Supplementary note: sequence changes in a nanobody against a DUF1905 domain-containing protein

The target is a bacterial DUF1905 domain-containing protein, and the binder is a nanobody; residues are numbered sequentially along each chain as shown.

Target sequence: MKPKTYTFKAKLWIYPGNTAWHFVTINKVLAKKINDDRMEPRGGWGSIPMTVSVGDTVWDTSIFWSKDGTFLLPIKNEVRKKEGIYADDTVHVTLATRHR

Starting nanobody sequence: QVQLVETGGGLVQPGGSLRLSCTASGFISNYLIVTWYRQAPGKQRELVAVILTIDGSTNYTDSVRGRFTISRDNTKNMVYLQMNSLKPEDTAVYYCNVYGNDSWGQGTQVTVSS

All structures and effects described here are computed, not measured; they are likely, but remain unverified by experiment.

The first round takes the starting nanobody as the template and introduces Y99F, in CDR3. The mutation is predicted to be strongly deleterious. In the template, the ring of Y99 packs against Y15, in a target loop, and L72, in a target strand. With F99 the model no longer settles on a reliable placement of the nanobody. Phenylalanine keeps the aromatic ring and loses only the hydroxyl, so that group presumably matters, yet no hydrogen bond from it is seen and the contacts leave the size of the effect unexplained.

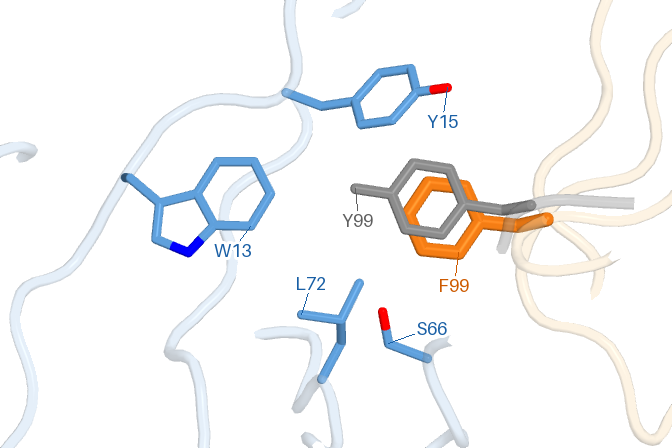
Y99F, with the old side chain in gray, the new one in orange and target residues W13, Y15, S66 and L72 in blue. Dashes in these pictures mark polar contacts in a single prediction; only those that persist from model to model count as bonds in the text.

The next round returns to the same template and tests L52F, in CDR2. The predicted effect is strongly negative. L52 packs on two aromatic residues of the target, W21 in a loop and F23 in a strand, and with F52 the binding pose becomes uncertain. Both side chains are hydrophobic, so the likelier problem is size: a rigid ring may be too bulky for the space that leucine fills.

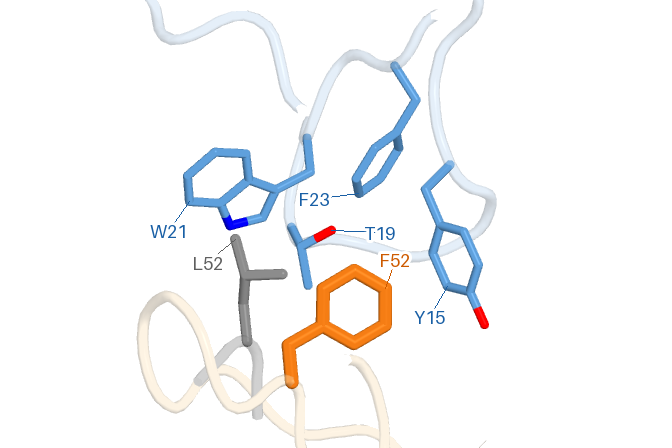
L52F, shown with target residues Y15, T19, W21 and F23.

Three mutations come together in the third round: N30A and L32M in CDR1, and G100L in CDR3. The combination scores far below the template. Before the change, N30 packs on G46 of the target, L32 sits on a hydrophobic patch made by F23, F64 and L72, and G100 makes only slight contact with W45, W65 and K67. Afterwards none of these contacts can be assigned with confidence. Since the three arrive together, the loss cannot be pinned on any one of them.

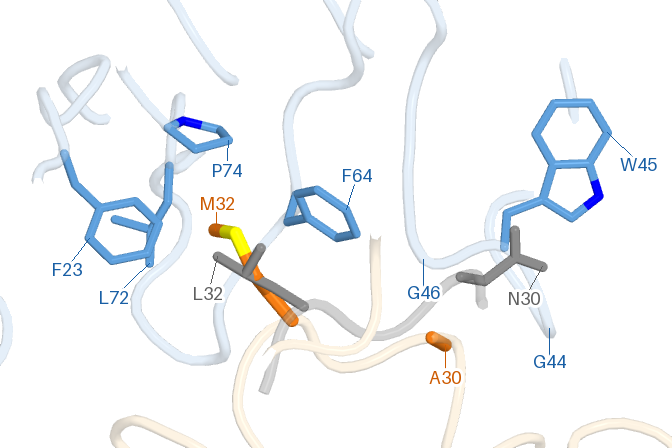
L32M and N30A, shown with target residues F23, G44, W45, G46, F64, L72 and P74.

Another triple follows on the unchanged template: I33L in CDR1, N59V in CDR2 and Y99G in CDR3. Together they are predicted to be severely harmful. I33 packs on Y15, W21 and F23 of the target, N59 on T19, and Y99 on Y15 and L72; in the variant the pose is no longer dependable. Glycine removes the whole side chain at position 99, which plausibly contributes, but the round does not separate that from the other two changes.

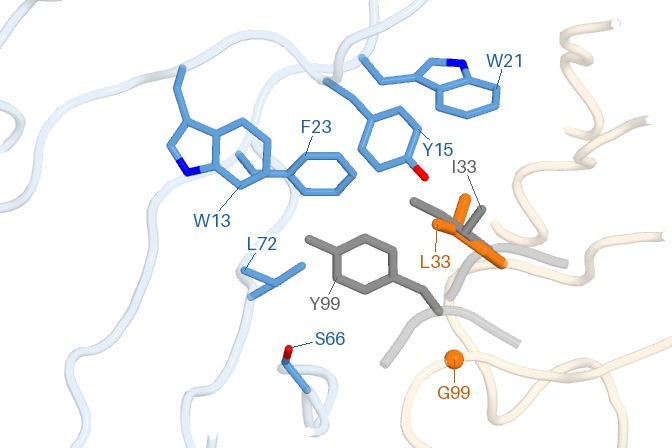
I33L and Y99G, shown with target residues W13, Y15, W21, F23, S66 and L72.

The fifth round revisits position 52 with L52I. This mutation is also predicted to be strongly deleterious. Isoleucine has the same number of carbons as leucine and is just as greasy, but it branches closer to the backbone. The packing on target residues W21 and F23 is no longer reliably modelled, which suggests that the shape of the side chain counts here as well as its hydrophobicity.

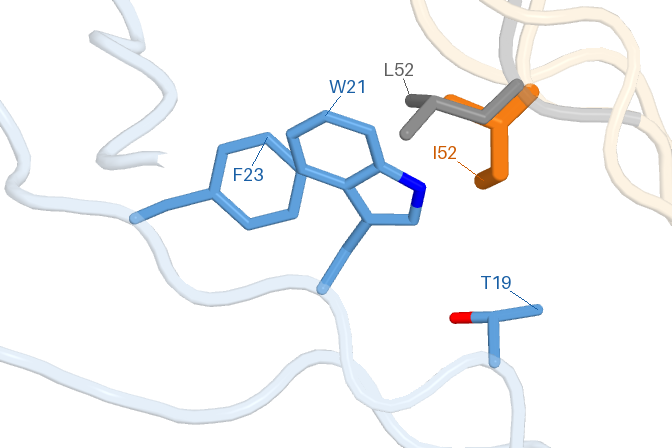
L52I, shown with target residues T19, W21 and F23.

Y99M then replaces the CDR3 tyrosine of the same template with a flexible, unbranched side chain. The predicted effect is negative, and large. Methionine could still offer hydrophobic surface to Y15 and L72 of the target, but it has neither an aromatic ring nor a hydroxyl, and the model finds no trustworthy arrangement. Read beside Y99F, this suggests that greasy contact alone does not replace tyrosine.

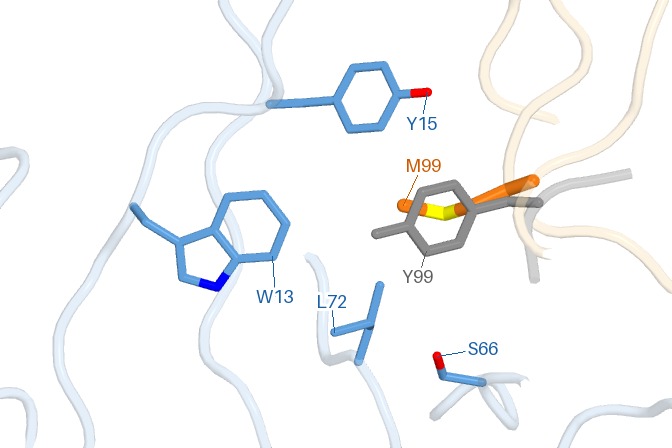
Y99M, shown with target residues W13, Y15, S66 and L72.

In the seventh round the mutation is S57R, in CDR2. It scores far below the template. S57 is a small polar residue that hydrogen-bonds to W21 of the target, and with R57 the nanobody's position on the target becomes unclear. Arginine is much longer and carries a positive charge, so it probably does not fit where serine does.

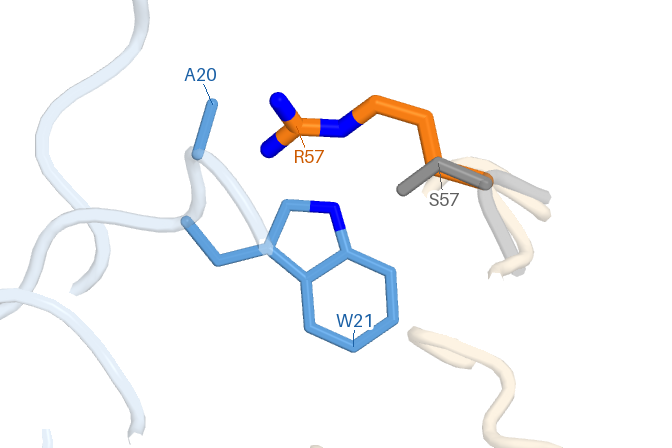
S57R, shown with target residues A20 and W21.

Round eight combines S29R, in CDR1, with L52M and T58H, both in CDR2. The combination is predicted to be beneficial, and it becomes the new template. The listed contacts hardly move: position 29 still only grazes F64 of the target, M52 keeps the packing of L52 on W21 and F23, and position 58 still only brushes W21. Methionine is long and flexible, which may let it keep that packing, but the contacts do not show which of the three mutations brings the gain.

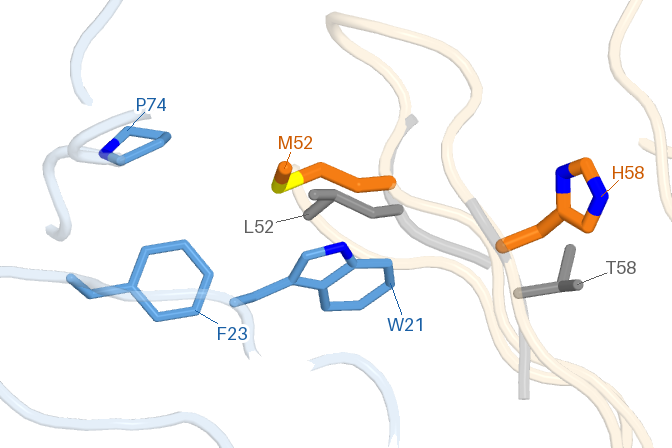
L52M and T58H, shown with target residues W21, F23 and P74.

On this updated template, L32F changes a CDR1 residue. The mutation is predicted to be severely deleterious. L32 now packs on F23, F64, L72 and P74, all in strands of the target, and F32 leaves the model without a settled pose. The patch is already well filled by leucine, so the larger aromatic ring is probably too big for it.

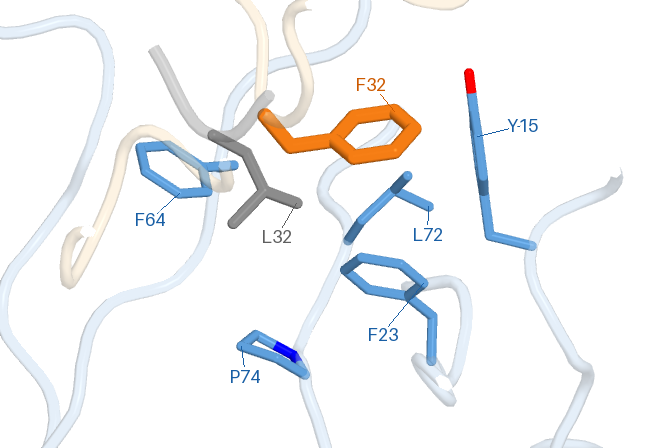
L32F, shown with target residues Y15, F23, F64, L72 and P74.

R29D next swaps the positive charge at position 29 in CDR1 for a negative one. It is predicted to be neutral, and the template stays as it is. R29 makes only marginal contact with F64 of the target; D29 touches F64 and S47 just as lightly, while the neighboring N30 loses a hydrogen bond to S47. With so little contact on either side of the change, a small effect is unsurprising.

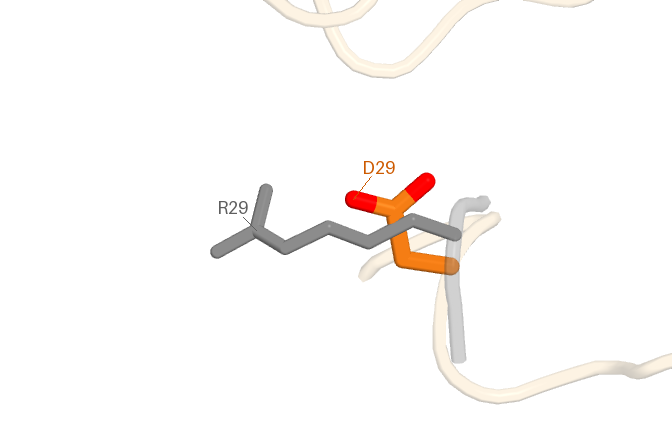
R29D, with no target residue close enough to be drawn.

The eleventh round joins I33Y in CDR1 with H58Y and N59Q in CDR2. The predicted effect of the set is strongly negative. In the template, I33 packs on Y15, W21 and F23 of the target, H58 barely meets W21, and the side chain of N59 both packs on N18 and hydrogen-bonds to its backbone. All of this becomes uncertain in the variant. Tyrosine is larger and more polar than isoleucine, and glutamine is longer than asparagine, but the separate contributions remain unknown.

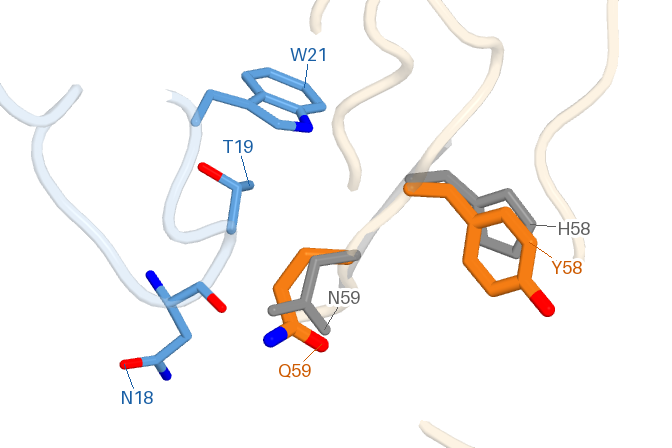
N59Q and H58Y, with the variant laid onto the earlier design's pose and target residues N18, T19 and W21 shown.

Position 57 in CDR2 comes up again with S57D. This mutation is predicted to be beneficial and is carried forward in the template. D57 keeps both the hydrogen bond to W21 of the target and the packing against it. Nearby, N59 gains a hydrogen bond to N18, and the backbone of Y60 forms another to the same residue. Aspartate is still small and polar, unlike the arginine tried earlier, and the added bonds to the N18 loop probably contribute to the gain.

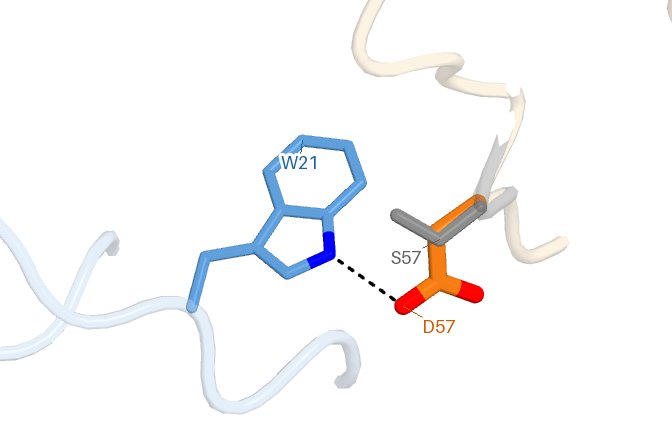
S57D, shown with target residue W21.

Y99I puts a branched aliphatic residue in place of the CDR3 tyrosine. It scores far below the current template. The packing of Y99 on Y15 and L72 of the target gives way to a pose the model cannot support. Isoleucine is hydrophobic but lacks the ring and the hydroxyl, so the result agrees with those for the other replacements at this position.

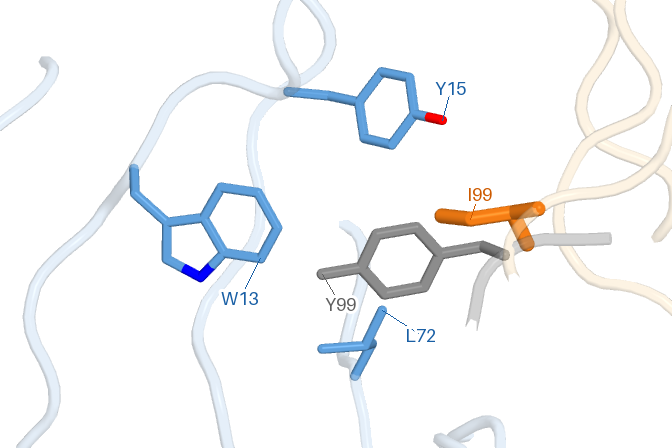
Y99I, shown with target residues W13, Y15 and L72.

N30D, in CDR1, exchanges a neutral side chain for a negatively charged one of nearly the same size. The predicted effect is positive, and the mutation enters the template. N30 makes only light contact with W45, G46 and F64 of the target, whereas D30 packs on G46, hydrogen-bonds to S47 and forms a salt bridge with R100. The attraction between opposite charges is the likely source of the gain. It comes with two apparent costs: R29 now lies near R100, which has the same charge, and L32 no longer packs on P74.

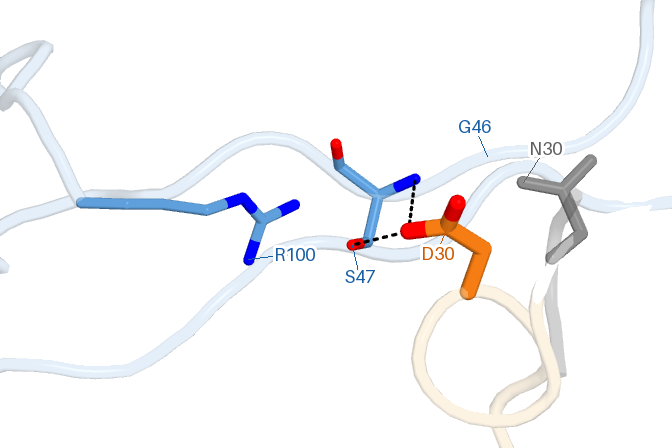
N30D, with the old binder laid onto the new pose and target residues G46, S47 and R100 shown.

With D30 in place, R29M removes the positive charge beside it. The mutation is predicted to be strongly deleterious. This is unexpected from the contacts, because R29 has a like charge close to R100 of the target and losing it might seem a relief. Instead the pose becomes unreliable. The contacts do not explain why; they show only that repulsion from R100 is not the deciding factor at this position.

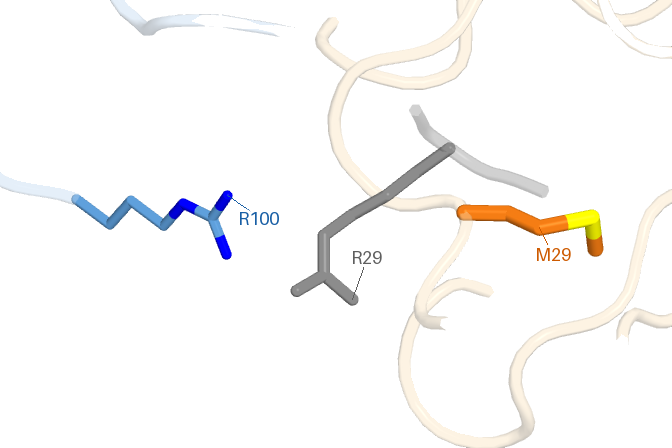
R29M, shown with target residue R100.

The sixteenth round brings together L32I and I33L in CDR1 and N101T in CDR3. The combination is predicted to be severely harmful, although this time the pose can still be read. I32 packs on F23, F64 and P74 of the target but gives up L72, while L33 keeps its packing on Y15, W21 and F23. T101 loses the contact that N101 makes with W45. Elsewhere, V2 comes away from W45, M52 from P74, and the salt bridge between D30 and R100 disappears. These scattered losses fit the poor score, but cannot be assigned to a single mutation.

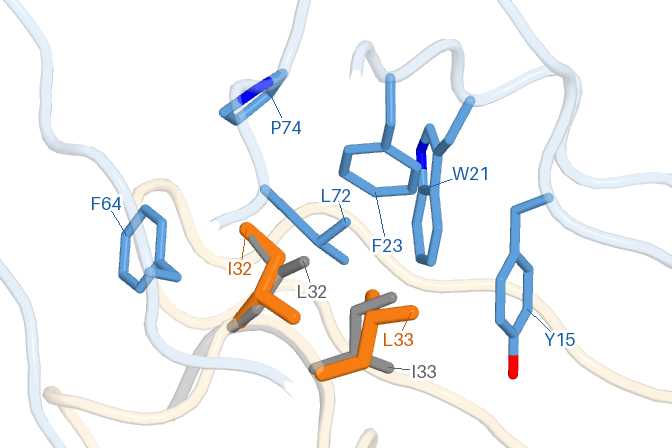
L32I and I33L, shown with target residues Y15, W21, F23, F64, L72 and P74.

G100A adds a single methyl group in CDR3. The mutation is predicted to be neutral, so the template keeps its glycine. G100 only skims W45 and K67 of the target, while A100 packs on K67. The extra contact is small and lies against a charged, probably mobile side chain, which may be why it brings no predicted benefit.

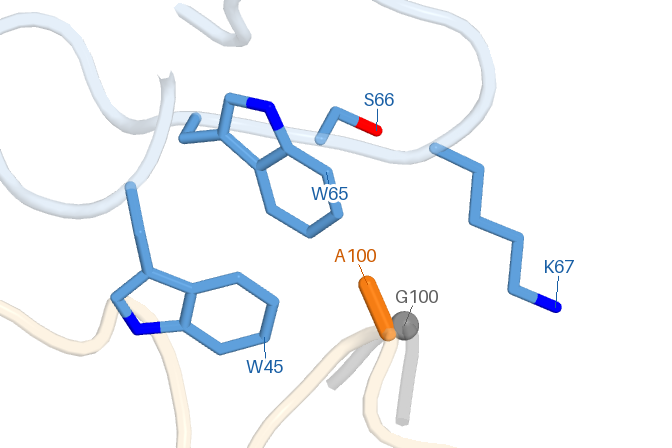
G100A, shown with target residues W45, W65, S66 and K67.

Y31F, in CDR1, takes the hydroxyl from a tyrosine that packs on W45 of the target. It is predicted to be harmful, though less so than most of the unfavorable changes above, and the template is retained. F31 still packs on W45, and L32 even regains its contact with P74. The hydroxyl therefore seems to be worth something, but no contact recorded for it shows what.

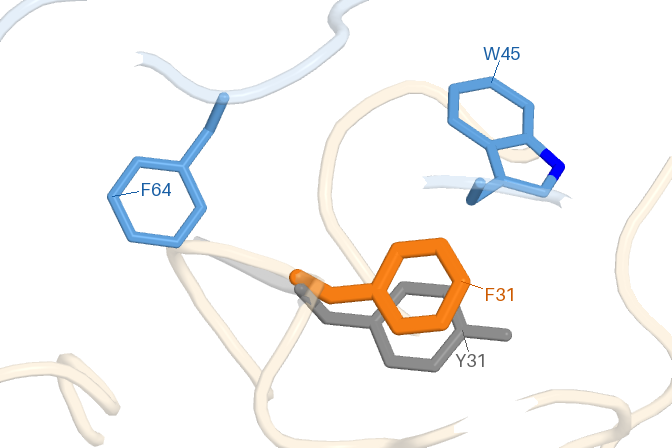
Y31F, shown with target residues W45 and F64.

The best design overall is therefore the template left by N30D. It carries S29R, N30D, L52M, S57D and T58H, and is predicted to be far better than the starting nanobody.

Best nanobody sequence: QVQLVETGGGLVQPGGSLRLSCTASGFIRDYLIVTWYRQAPGKQRELVAVIMTIDGDHNYTDSVRGRFTISRDNTKNMVYLQMNSLKPEDTAVYYCNVYGNDSWGQGTQVTVSS

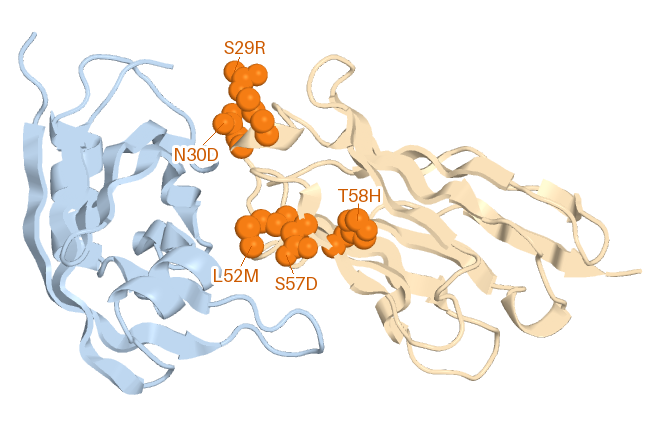
The whole final complex, with the target in pale blue, the binder in pale orange and the side chains that differ from the start as orange spheres.

Taken together, the predictions favor a nanobody that covers the target's hydrophobic surface with closely fitted side chains and places polar or acidic groups at its edges. At the center, L32 packs on F23, F64 and L72, and I33 on Y15, W21 and F23. Phenylalanine alone is strongly disfavored at position 32; the other changes at 32 and 33 are unfavorable too, but were only tested in combinations. Position 52 needs a hydrophobic side chain of the right shape to meet W21 and F23: phenylalanine and isoleucine are disfavored, while methionine is accepted within a favorable triple.

Position 99 calls for tyrosine against Y15 and L72, since phenylalanine, methionine and isoleucine are each strongly disfavored. Y31 is also best kept, as it packs on W45 and loses some predicted binding without its hydroxyl.

Around this core, position 57 favors a small polar or acidic residue that can hydrogen-bond to W21, with aspartate preferred to serine and arginine to be avoided. Position 30 favors aspartate, which can pair with R100 and reach S47. N59 bonds to N18 and is sensibly left alone, although its replacements were never tested singly. Arginine at position 29 should stay once D30 is present, for reasons the contacts do not reveal. At position 100, glycine and alanine appear equivalent, and leucine remains unresolved because it was tried only alongside other changes.